Side-chain swaps in a nanobody modelled against bacterial peptide deformylase

The target was bacterial peptide deformylase: MLGRIYIFGEPILRKKTKVVDKITQSEKQLFDEMLQVMHKASGVGLAANQVGIDKQLCVVCVGDKVLKLANPKIIKRKGCEIFEEGCLSLPETVVKVKRAKEIICQALNENNELIKFDAYGLLARAVQHEVDHLLGKMIIDYAPLWQKLALKKKLRILRDKK

The starting nanobody, numbered sequentially along its chain, was: EVQLVESGGGVVQPGGSLRLSCAASGFTNFNDFWYWYRQAAGIERELIASIYNDDNMYYVDSVKGRFTISRDNSENTMYLQMNSLRAEDTGLYYCATKNPGTINGGPVWGQGTLVTVSS

All structures and effects of sequence changes were inferred from computational prediction, and none was measured.

The predicted outcome of T102R, in the binder's CDR3, was a loss of engagement. The threonine had only grazed target E84, E85, G86 and V94. The arginine candidate could not be placed reliably, leaving the loss unexplained, and the starting design remained the template.

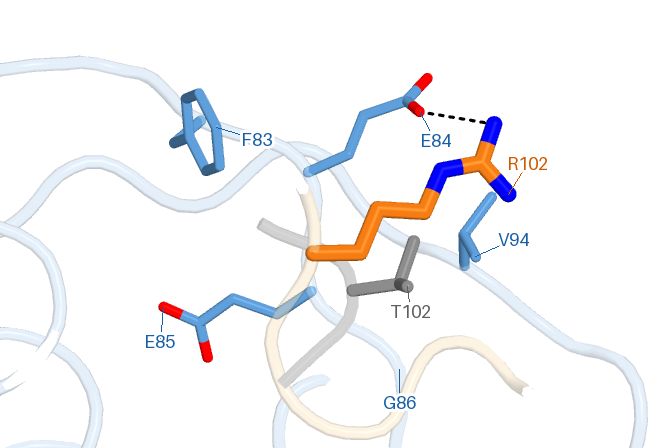
T102R near target E84, G86 and V94, with the old side chain gray, the new one orange and target residues blue. Each close-up shows one of several predicted models, with close polar atoms joined by dashes; the text counts only contacts that most of the models share.

When Y52F+G101E+I103S was introduced, predicted binding declined sharply. Binder Y52 had rested against target V62 and L122, and binder I103 against target V44, L122, R125 and A126. No dependable pose emerged. Serine may have sacrificed nonpolar contact, and glutamate may have been repelled by nearby target E84 and E85, but no swap was isolated.

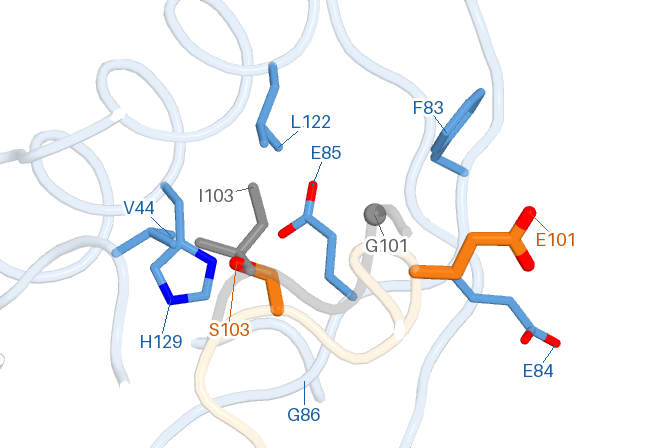
I103S and G101E with target V44, E84, E85 and L122.

Next N104Y was examined, and modelled binding was diminished by it. The CDR3 asparagine had hydrogen-bonded to target E130 and the backbone of V44 and G45. The new arrangement was uncertain, although a bulky ring plausibly fitted this polar site poorly.

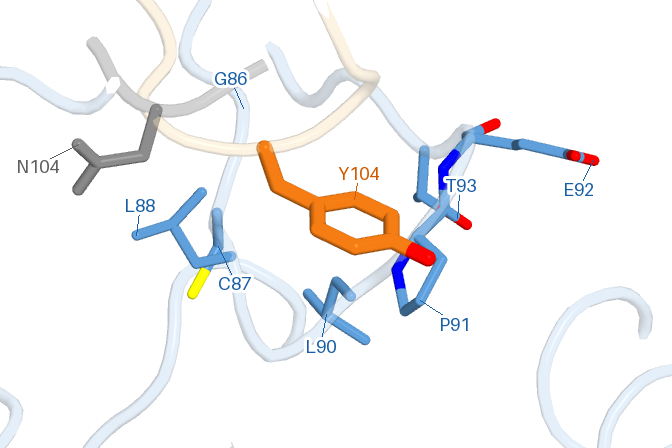
N104Y laid onto the earlier design's pose, near target G86, C87 and L88.

With T102Y+P107Y, predicted binding suffered badly. Binder P107 had lain against target S42, and replacing it may have disturbed that contact or loosened CDR3. Without a trustworthy pose, this remained conjecture, and either swap could have been responsible.

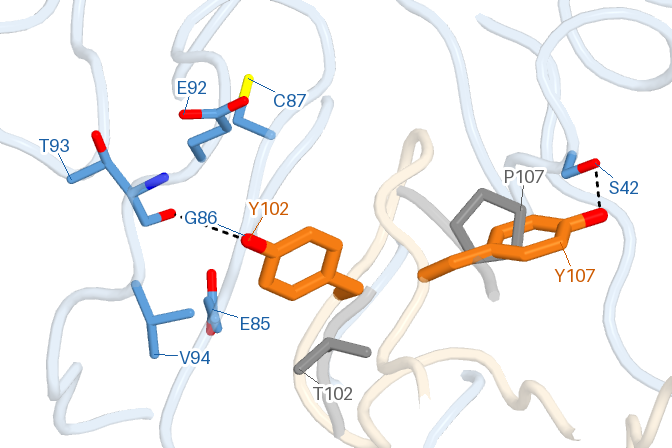
T102Y and P107Y with target S42, G86 and V94.

The predicted affinity of F33I+T102R+N104Q, set against the template, came out ahead. Binder Q104 kept the hydrogen bonds to target G45 and E130, lost that to V44, added others to Q50 and the backbone of G86 and L88, and touched H129. Its extra methylene may have let the amide reach more partners. Binder R102 paired backbone to backbone with target G86 and leaned on V94, while I33 in CDR1 gave up most of phenylalanine's contact with target V44 and L122. Since T102R had lost alone, the gain apparently required at least one companion swap. All three entered the template.

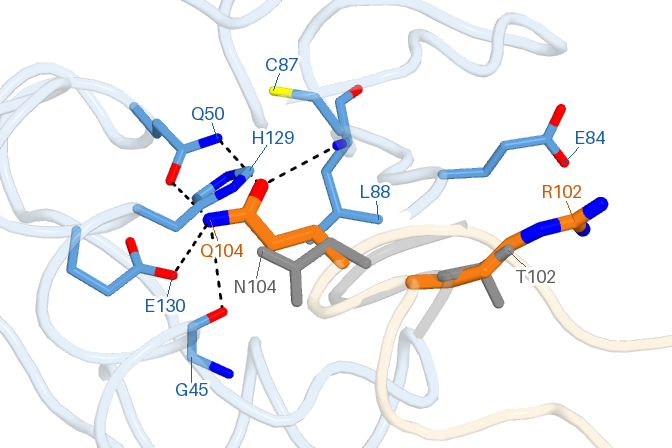
N104Q and T102R with target G45, Q50, E84 and E130.

The computed outcome of F30D+N99S was an improvement, and both swaps were kept. CDR1 position 30 had no lasting target contact before or after, and CDR3 position 99 lost its contact with target F83. Elsewhere, binder R102 gained a backbone hydrogen bond with target E84, and binder Y58 regained contact with target C61, suggesting an indirect benefit.

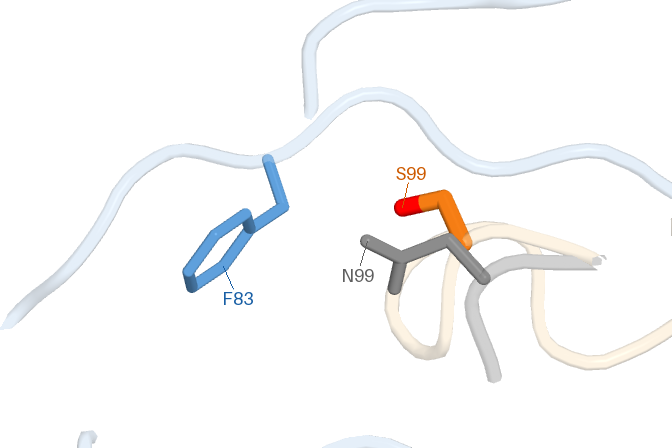
N99S beside target F83.

When G106F was introduced into the template, predicted binding improved. The CDR3 glycine had made no persistent contact, whereas phenylalanine settled against target L88, probably covering nonpolar surface that glycine could not reach. Binder R102 also gained a salt bridge with target E84. The swap was carried forward.

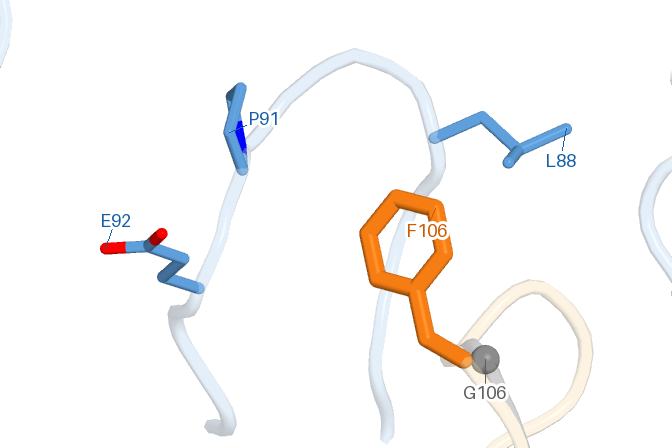
G106F with target L88, P91 and E92.

Y52M+I103Y was then examined, and expected binding was greatly diminished. In the template, binder I103 sat among target V44, E85, R125, A126 and H129, with a backbone hydrogen bond to V44. The swaps altered both this cluster and the CDR2 contact with target V62 and L122, and no reliable pose showed which mattered more.

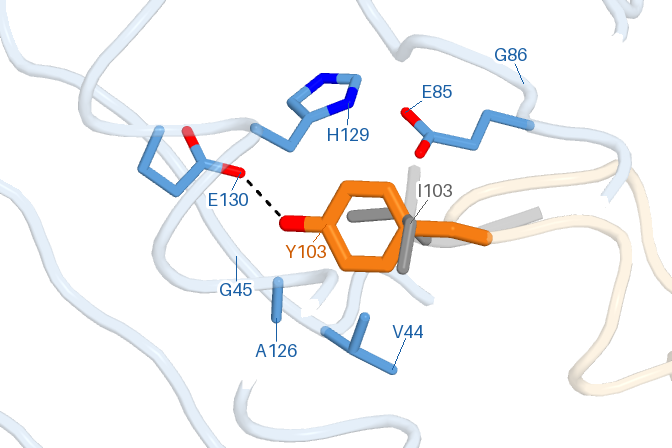
I103Y with target V44, E85, A126 and H129.

In the case of Y52M+G101E+I103Y, modelled binding suffered heavily. Besides replacing the same two contact residues, this candidate put an acid where binder G101 had skimmed target F83, E84, E85 and R125. Its placement was uncertain, so any charge repulsion remained speculative.

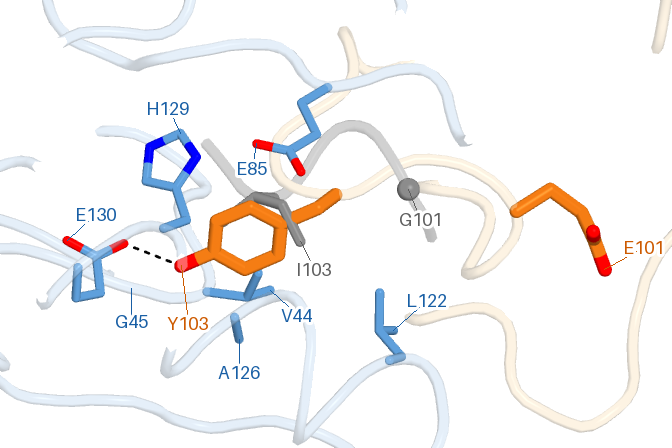
I103Y and G101E with target V44, E85, L122 and H129.

The predicted affinity of I103Y alone came out far behind the template's. Tyrosine kept most of isoleucine's neighbours and hydrogen-bonded to target E130. Its backbone, however, bonded to target E84 and G86 instead of V44, while binder R102 lost its own backbone bonds to those two residues and binder P100 left target L122. The larger ring apparently shifted the loop, at a cost its new bonds did not repay.

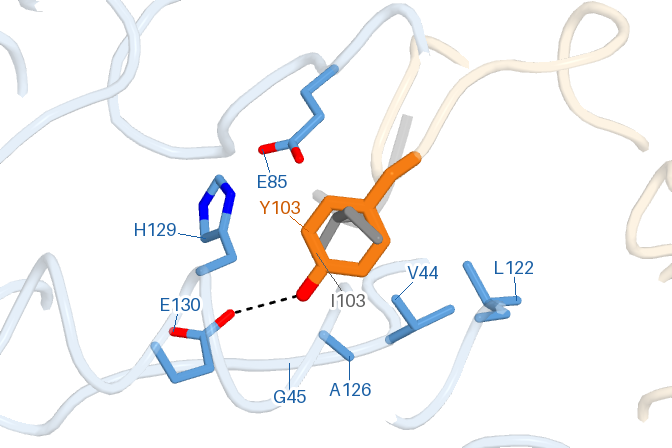
I103Y with target V44, L122, H129 and E130.

The outcome of M57A+Q104K was a predicted loss. CDR2 position 57 only brushed target G63 and D64 with either side chain. Lysine at binder 104 forfeited glutamine's whole hydrogen-bond network, retaining just a faint contact with target G86, and binder R102 lost its salt bridge. This swap was the likelier cause, since lysine cannot both donate and accept hydrogen bonds as an amide does.

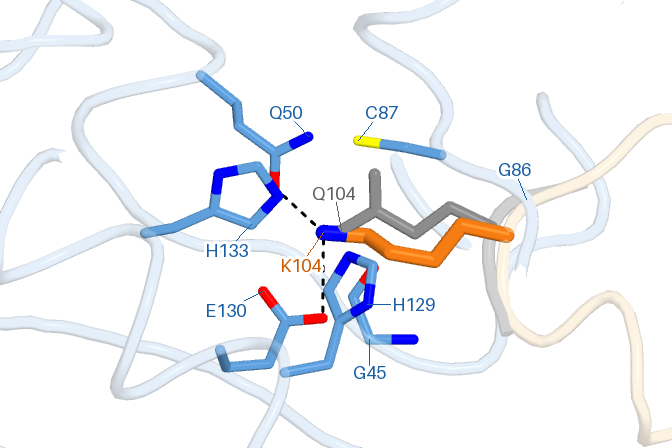
Q104K with target G45, Q50, G86 and E130.

When Y52M+N53I+I103Y was introduced, computed binding declined steeply. Binder N53 had no regular partner on the target, unlike Y52 and I103. The candidate could not be positioned with confidence, but I103Y alone had already produced a large loss.

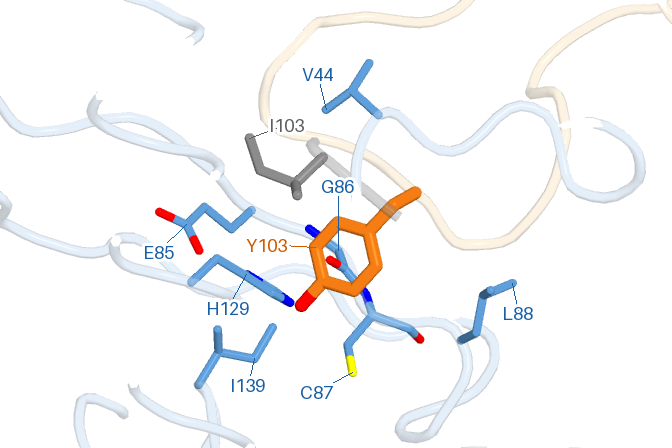
I103Y laid onto the earlier design's pose, near target V44, E85 and H129.

N31S+I103Y was examined next, and predicted binding was much diminished. CDR1 position 31 formed no stable contact in either form. Binder Y103 again bonded to target E130, but binder R102 lost both its backbone bond and its salt bridge to target E84, and binder P100 left target L122, again suggesting a displaced CDR3.

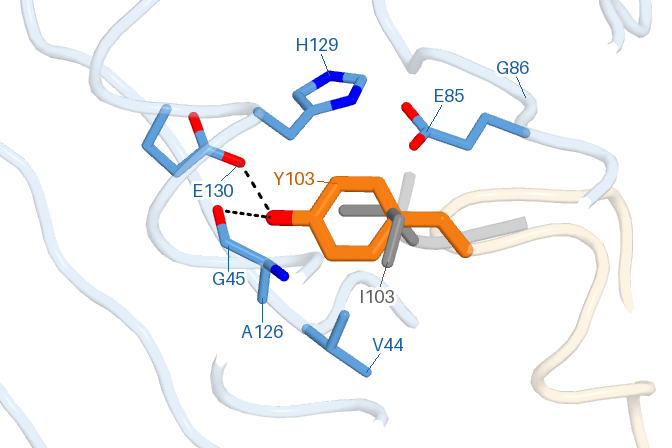
I103Y with target V44, E85, A126 and E130.

With N53I, modelled binding suffered. Neither side chain at this CDR2 position held a target contact, and binder Y52 and N56 actually gained contact with target G63. The contacts did not explain the loss.

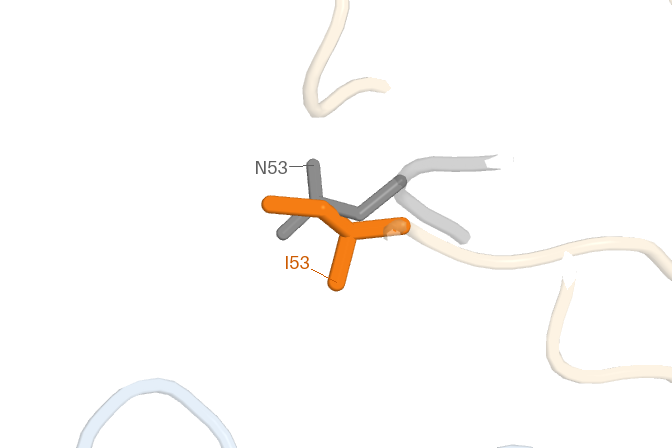
N53I, with no target residue close enough to be drawn.

The expected affinity of Y52M came out far behind that of the template. Methionine met the same target residues as tyrosine, V62 and L122, so the contacts offered no explanation. A rigid, flat ring may have covered this nonpolar patch better than a flexible chain.

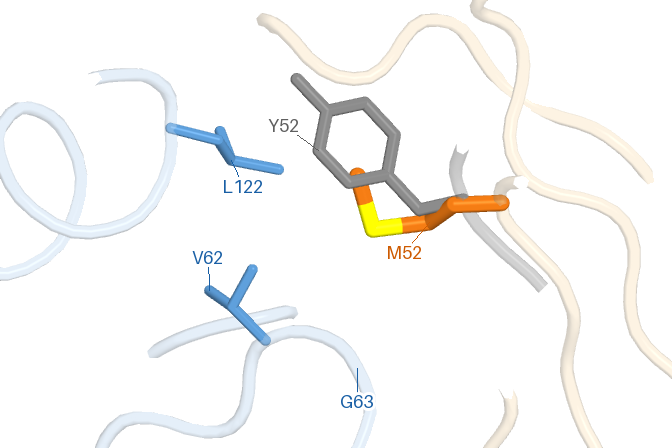
Y52M with target V62, G63 and L122.

The predicted outcome of N53I+I103Y was a large loss. No credible pose showed what became of binder I103's contacts around target V44 and A126, but the result agreed with the losses from each swap separately.

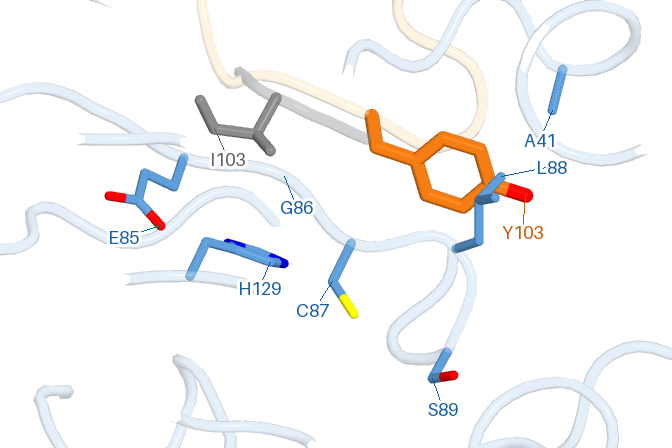
I103Y laid onto the earlier design's pose, near target E85, G86 and L88.

When W34M+K98N+I103Y was introduced, predicted binding declined. CDR1 position 34 had no sustained target contact either way, and binder N98 preserved lysine's hydrogen bond to the backbone of target S42, although binder Y35 and Y37 lost theirs. Binder Y103 again paired with the backbone of target E84 and G86. The loss was smaller than with I103Y alone, so the companion swaps may have partly accommodated the ring, but the template stood.

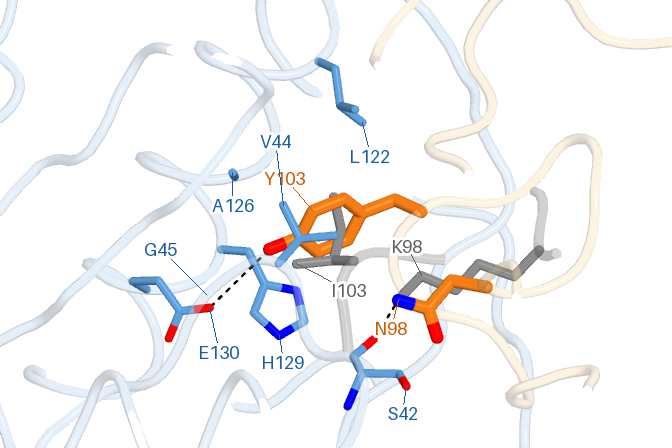
I103Y and K98N with target S42, V44, L122 and H129.

The best design overall carried F30D+F33I+N99S+T102R+N104Q+G106F. Its predicted binding was far better than the starting nanobody's, although its interface was modelled with only moderate confidence. Its sequence was: EVQLVESGGGVVQPGGSLRLSCAASGFTNDNDIWYWYRQAAGIERELIASIYNDDNMYYVDSVKGRFTISRDNSENTMYLQMNSLRAEDTGLYYCATKSPGRIQGFPVWGQGTLVTVSS

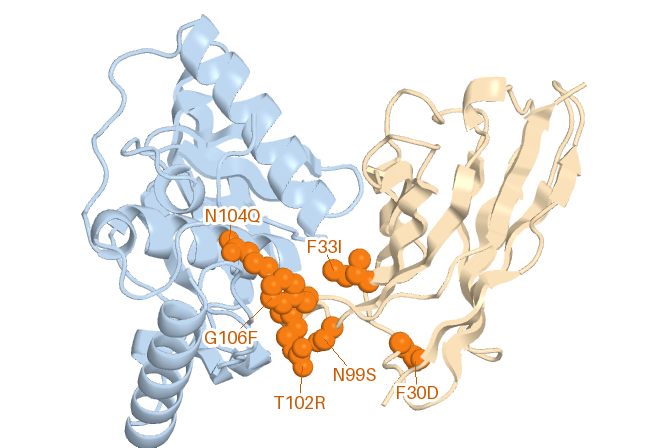
The whole final complex, with the target pale blue, the binder pale orange and side chains that differ from the start as orange spheres.

The predictions favored an interface carried largely by the binder's CDR3: a compact, nonpolar isoleucine at 103 against target V44, A126 and H129, a glutamine amide at 104 reaching target Q50 and E130, and a phenylalanine ring at 106 on target L88. Arginine at binder 102, which came to bridge to target E84, was favored only in combination. Outside that loop, the preferred design kept an aromatic Y52 over target V62 and L122, while its unvaried Y35, Y37, E44, L47 and Y58 held the target's H39, K40 and S42. The predictions disfavored tyrosine at binder 103 or 104, methionine at 52, isoleucine at 53 and, less certainly, lysine at 104. New hydrogen bonds were not enough when existing CDR3 contacts were given up to make them.